The target is a carboxymuconolactone decarboxylase-like domain-containing protein from Bacteroidota.

Target sequence: MQTRIKSIEKPQSPLMRLAYWISERKYGKVLTPLKAVYSRLPVAFSLWANRIHALEQKLEISEELTLLVRVYVSQLNTCAFCIDIGKAMSIRKFNNGEKFLELAGYPQSNRYSPAEKAALDFAHALTVHKRVPEEVYRRADRYFSESQLVALAWVVSTEHLYNLMNVAFNIESDGLCAMPGQRAVPANA

Starting minibinder: QRLITKEEFDREFDRLLEEVEAVLDKAEEAAENNEDIEPYDEQLEEFTERLIELGNRYMDSLEARQ

Predicted complex (target, then binder):
């Protein structure tokens, strides 16, 4: 499916020029959502996003669980870009890309702890049904405090925001998993 | 950290962006000429941190006024 909005290749704003530079240095390319979507938002959105990111560092759920939930939600919402970057980050940060590749089959997999499965059930219900059935909530409540349940809901909700911003414009994968330095570590060899 | 007004934020933000633009112009020229960009990359990283800190400081000022 073709991207519906033209990338801005030469941004006028110094802030956007800086963002493009950073994207190129960090990922090896200027990411398509930056060029097509976020380059068209007022600068105050960058300040807001930075503040949200800082607050998310204080969430009481692990970075790995956060990424599992974000990738799973992205798969359910069919955001190709979000799946790509999430899997690329799983390889870079956790050297555990296979766990992220198997997410669709998590209920029958032994790669996920009962706590992780409960969190993924919670994310599934919120994403697919827009509701959390009592049984699903009680299973999650076994493993997570109220603060952690709120953190999970936050992660699901913010991932939807990013997914919808991309899906609305048919933003495609940037191929980050296939780039040099983004491949799975061959430690099992 | 001292709270700041919208006017103070706007002035410092504009000042930082002018500095960023100057460095970006030089960095892009150096990259185009296959010259060393590391000094510019380091400067841009510092400016990014300062922009983030300024934004956080302004948001804190807004929260304090609630």

Every structure described here, and every gain, loss or tie, is computed rather than measured.

## Variant 1

With F9M, V20K, E21A and E28M, predicted affinity falls far below that of the starting design, our first reference. In that design, the binder's Phe9 and Val20 rest on target Leu47 and Leu18 respectively, while its Glu21 and Glu28 form salt bridges with target Arg17. The variant has no reliable pose. Removing two bridges and putting a charge against a leucine could both be costly, but the effects can't be separated.

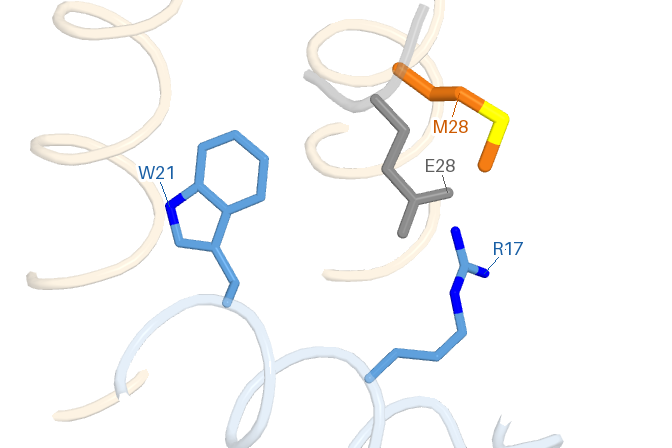
E28M overlaid on the reference pose, with the old side chain gray, the new one orange, and target Arg17 and Trp21 blue. Each close-up shows one of several predicted models, with close polar atoms joined by dashes; the text counts only contacts that most of the models share.

## Variant 2

A27I seems to hurt predicted binding badly. Ala27, on the binder's first helix, sits against target Trp21, and with isoleucine there the complex can't be modelled confidently. A stiff, beta-branched side chain probably fits poorly so close to the ring.

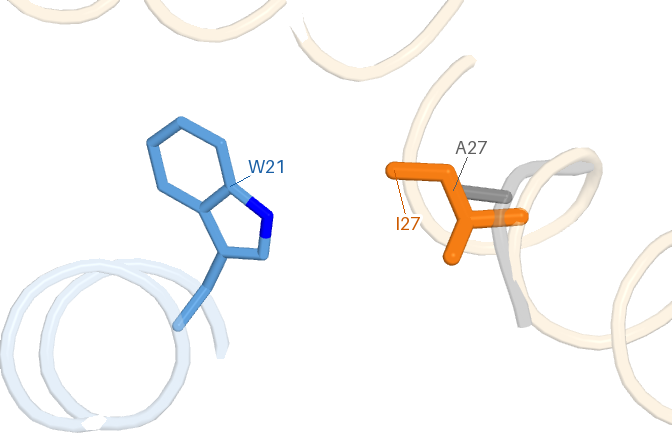
A27I beside target Trp21.

## Variant 3

The binder takes L24W, and a large predicted loss of binding follows. Its Leu24 nestles among target Arg17, Leu18 and Trp21. Tryptophan yields no dependable pose, which suggests that an indole is too big for this space.

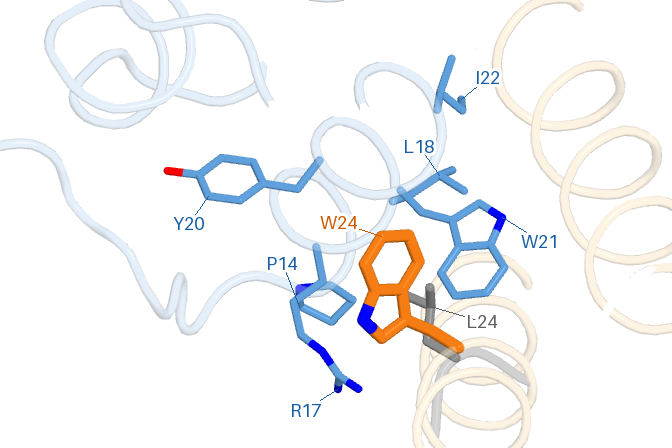
L24W overlaid on the reference pose, near target Arg17, Leu18 and Trp21.

## Variant 4

When L17W, D41F, T48L and I52M go into the reference, predicted binding declines sharply. Binder Leu17 normally covers target Pro14 and Leu15, while binder Thr48 and Ile52 meet target Ile22 and Asn50 respectively. Binder Asp41 hydrogen-bonds to target Trp21 and pairs with target Arg25. Phenylalanine can make neither polar bond, though with four mutations and no trustworthy structure it is only one suspect.

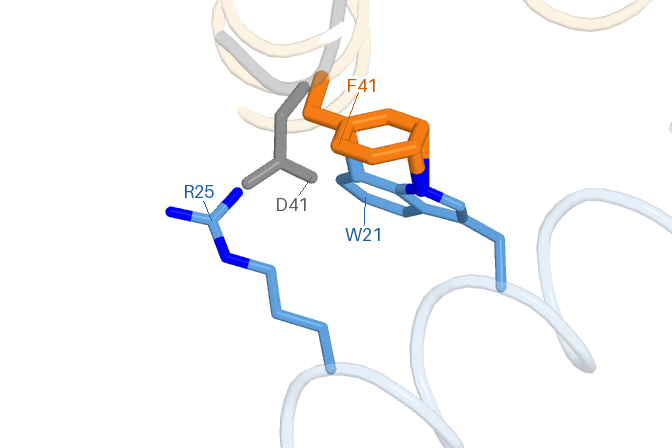
D41F beside target Trp21 and Arg25.

## Variant 5

With E45F and M59F, predicted affinity improves over the reference. On the binder's second helix, Glu45 has no stable contact, whereas Phe45 lies against target Ile22, Arg25 and Arg183. Binder Phe59 keeps methionine's contact with target Arg51 and adds Leu47, and binder Thr48 now reaches target Leu18. The rings plausibly help by covering aliphatic side chains and arginine stems. Both mutations carry forward in the new reference.

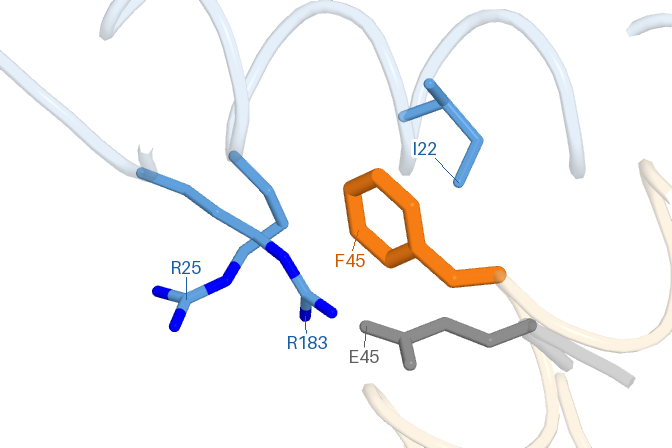
E45F with target Ile22, Arg25 and Arg183.

## Variant 6

D41Y appears very harmful to modelled binding, and no convincing pose remains. This time the binder's Asp41 changes alone. Its short carboxylate serves both target Trp21 and Arg25, an arrangement that a bulky, neutral tyrosine probably can't reproduce.

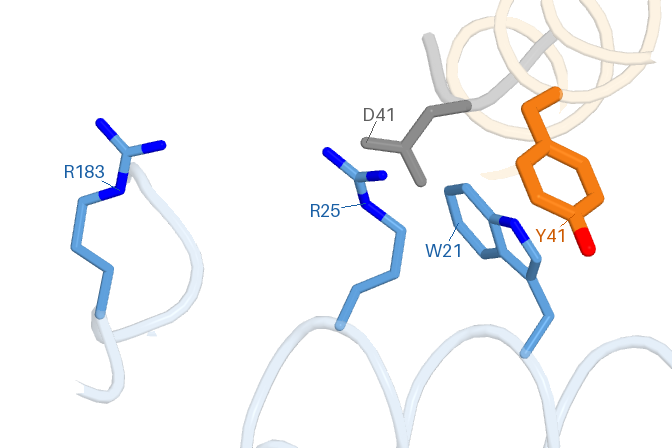
D41Y with target Trp21, Arg25 and Arg183.

## Variant 7

The binder is changed by A27G and F45E, with essentially no net effect on predicted binding. Its Gly27 only grazes target Trp21, although its Glu28 now leans on that ring. Restoring Glu45 gives up the phenylalanine's contacts, and binder Thr48 loses target Leu18 and Ile22. The contacts don't explain the tie: Phe45 may be dispensable, or the mutations may offset each other. The reference keeps Ala27 and Phe45.

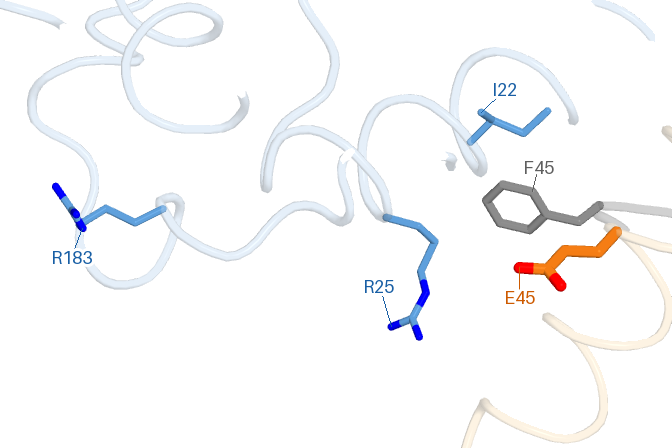
F45E with target Ile22, Arg25 and Arg183.

## Variant 8

When F13W, F47Y, T48N and I52K are introduced, predicted binding improves. The reference's Phe13 just brushes target Leu15, while Trp13 settles against both Leu15 and Leu47. Binder Lys52 keeps the contact with target Asn50 and adds a hydrogen bond involving the backbone. Binder Asn48 holds target Ile22 but lets go of Leu18, and binder position 47 makes no steady contact either way. Wider hydrophobic coverage and the extra hydrogen bond are plausible contributors, and all four mutations join the reference.

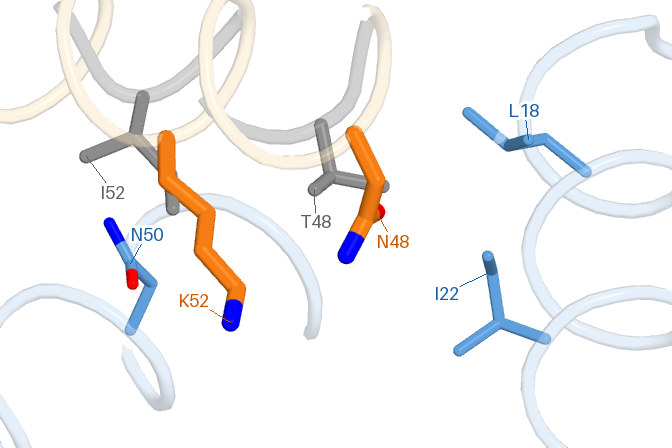
T48N and I52K with target Leu18, Ile22 and Asn50.

## Variant 9

L44K with D60N leaves predicted affinity greatly diminished. In the reference, binder Leu44 presses against target Leu18 and Trp21, and binder Asp60 forms a salt bridge with target Arg51. The variant can't be placed reliably, perhaps because it adds a charge to a greasy patch while removing one from an ion pair.

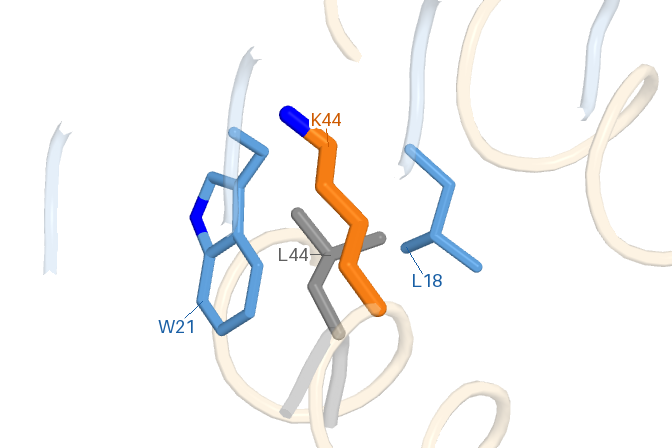
L44K beside target Leu18 and Trp21.

## Variant 10

F9L, A27R, L51F and E63A together seem to hurt predicted binding. Binder Leu9 loses target Leu47, and binder Ala63 can't bridge to target Arg51. The binder's flexible Arg27 still lies on target Trp21, and its Phe51 engages target Leu18 more fully than leucine does. Elsewhere, though, binder Glu21 loses its bridge to target Arg17, and binder Leu24 slips off target Leu18 and Trp21. The losses apparently outweigh the gains.

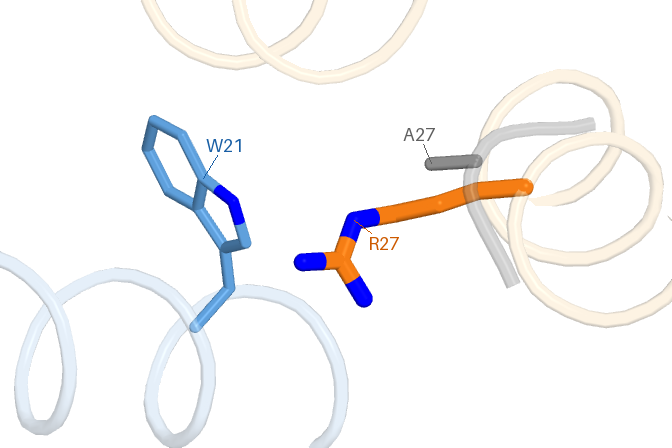
A27R beside target Trp21.

## Variant 11

The binder takes L17K and E63Q, and predicted binding stays about level. Its Lys17 covers target Pro14 and Leu15 as leucine does, presumably using its long methylene chain. Its Gln63 replaces the salt bridge to target Arg51 with a hydrogen bond. Binder Leu51 picks up target Leu15, while binder Leu24 loses target Trp21. Neither mutation is kept.

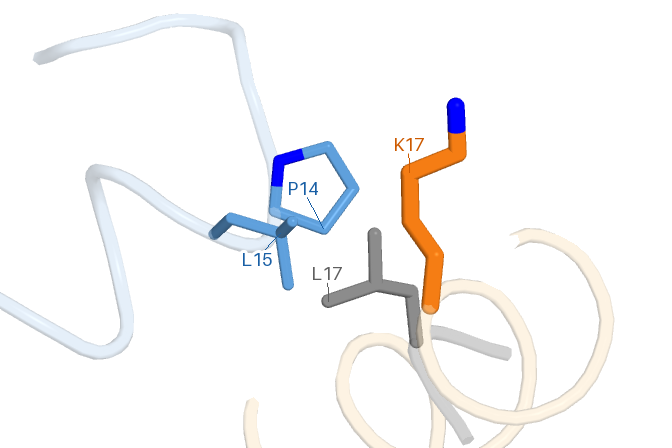
L17K beside target Pro14 and Leu15.

## Variant 12

When L17V and E28L enter the reference, predicted binding drops steeply, leaving no credible pose. Valine may lack the reach of leucine or lysine toward target Pro14 and Leu15, and binder Leu28 can't form a salt bridge with target Arg17. Either or both could be responsible.

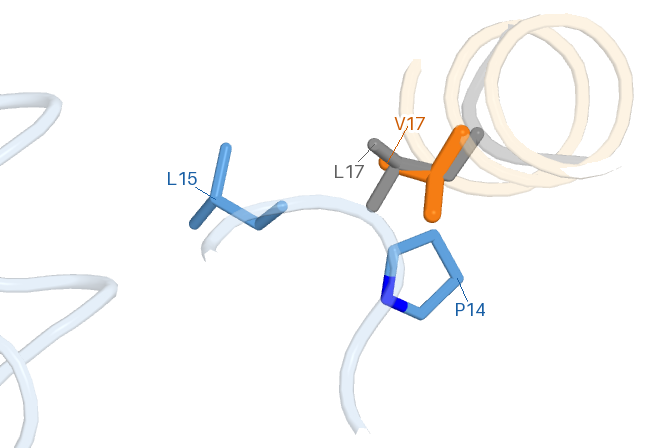
L17V overlaid on the reference pose, beside target Pro14 and Leu15.

## Variant 13

With L24D, E38D, L44A and F59W, predicted affinity is far below the reference, and the pose is uncertain. The binder's Leu24 and Leu44 both face the patch around target Leu18, so charging one and truncating the other probably undermines the hydrophobic center. Binder Glu38 only skims target Arg25, while binder Phe59 fits against target Leu47, Trp48 and Arg51, where a larger ring might also cause trouble.

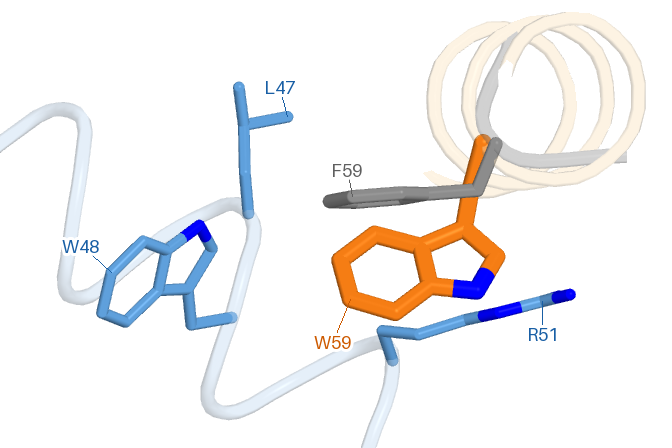
F59W overlaid on the reference pose, with target Leu47, Trp48 and Arg51.

## Variant 14

L44N looks severely damaging to predicted binding. No well-defined complex emerges, and here the loss traces to binder position 44 alone. A polar amide is probably a poor substitute for leucine against target Leu18 and Trp21.

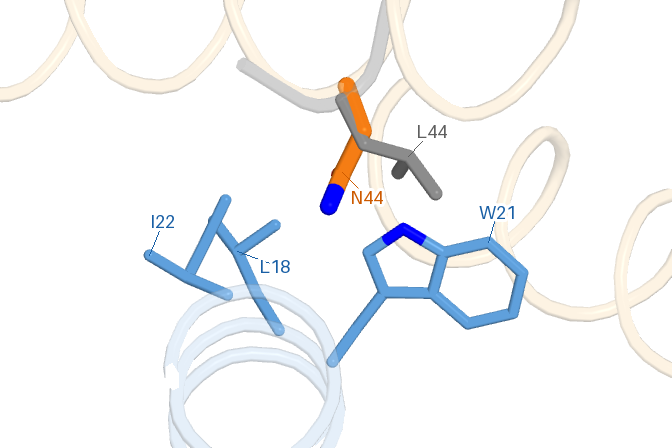
L44N overlaid on the reference pose, with target Leu18, Trp21 and Ile22.

## Variant 15

The binder is changed by A27W, E28R, N48F and E63D, and predicted binding is heavily impaired. Without a reliable pose, the reasons are guesses. Binder Trp27 may crowd target Trp21, and binder Arg28 puts a like charge beside target Arg17. Binder Phe48 adds bulk at target Ile22, while binder Asp63 has less reach toward target Arg51.

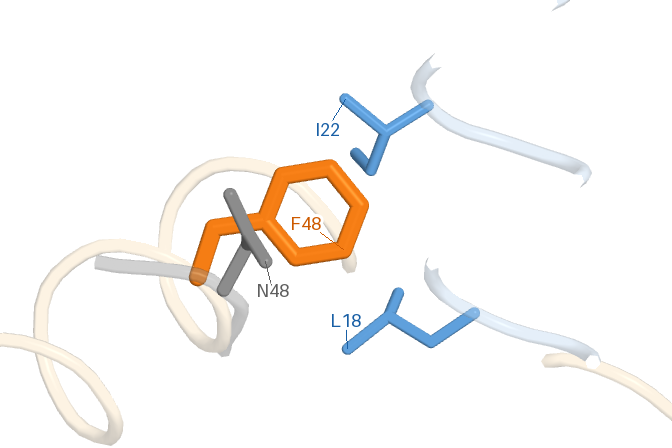
N48F overlaid on the reference pose, beside target Leu18 and Ile22.

## Variant 16

When Y58L is introduced, predicted binding improves. Neither tyrosine nor leucine at this position on the binder's second helix touches the target consistently, so contacts don't explain the gain. An effect on the binder's own helix stability or packing is possible. Leu58 joins the reference.

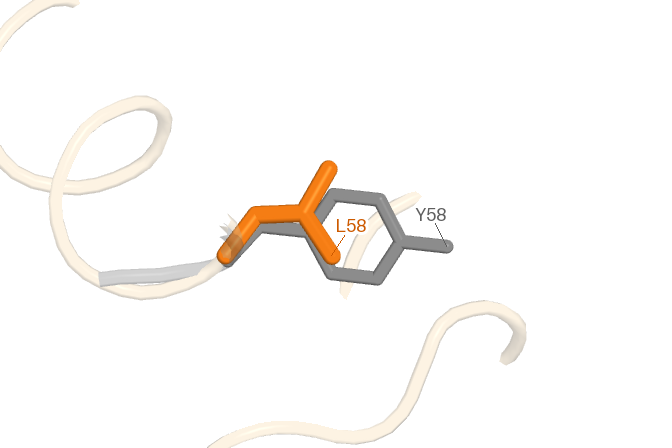
Y58L, with no target residue close enough to draw.

## Variant 17

D41T with L44Y leaves predicted affinity far lower, with no dependable pose. Threonine lacks the charge that binder Asp41 offers target Arg25, and tyrosine may be too large for binder Leu44's place against target Leu18 and Trp21. Both positions have already been sensitive to single mutations.

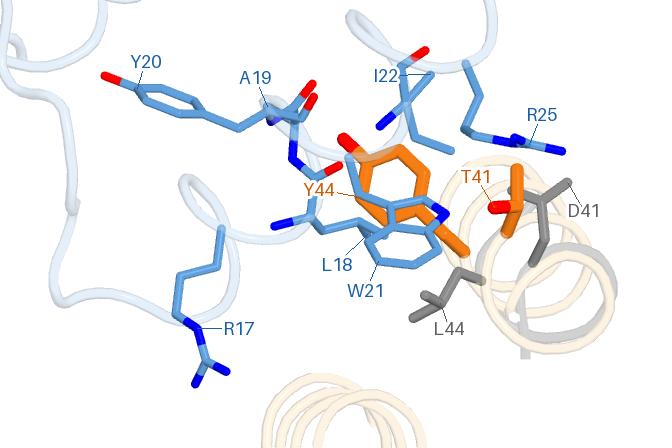
L44Y and D41T overlaid on the reference pose, near target Leu18, Trp21 and Arg25.

## What the predictions favor

The best design is variant 16, which carries F13W, E45F, F47Y, T48N, I52K, Y58L and M59F. It has a confidently modelled interface and is predicted to bind far better than the start.

Final sequence: QRLITKEEFDREWDRLLEEVEAVLDKAEEAAENNEDIEPYDEQLFEYNERLKELGNRLFDSLEARQ

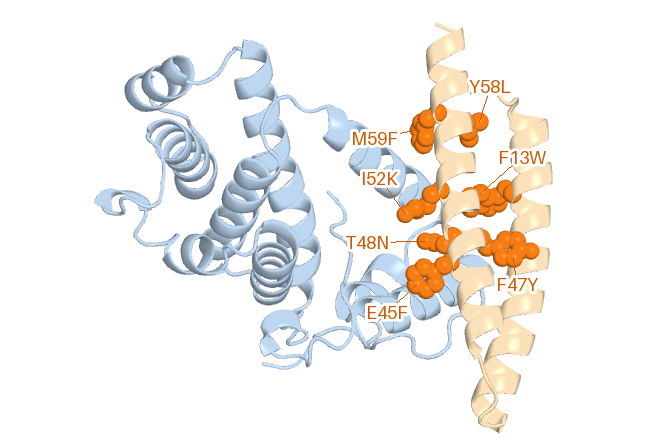
The final complex, with the target pale blue, the binder pale orange and the side chains that differ from the start as orange spheres.

The predictions favor a snug hydrophobic center around target Leu18 and Trp21, with leucines at binder positions 24 and 44 and a small residue at 27. Around it, they favor acids facing the target's arginines: binder Glu21, Asp25 and Glu28 for Arg17, binder Asp41 for Arg25, and binder Asp60 and Glu63 for Arg51. Of these acids, only Asp41 is tested alone, and glutamine appears tolerable at 63.

Away from the center, the favored designs have aromatics at binder positions 9, 13 and 59 around target Leu47, and a leucine or lysine at 17 over target Pro14 and Leu15. Binder Phe45 and Lys52 also arrive with predicted gains, though only as part of combinations, and Leu58 seems to help indirectly.

The predictions argue against tryptophan at binder position 24, isoleucine at 27, a polar residue at 44 and an aromatic in place of Asp41. Every combination that removes an acid facing target Arg17 also fares much worse.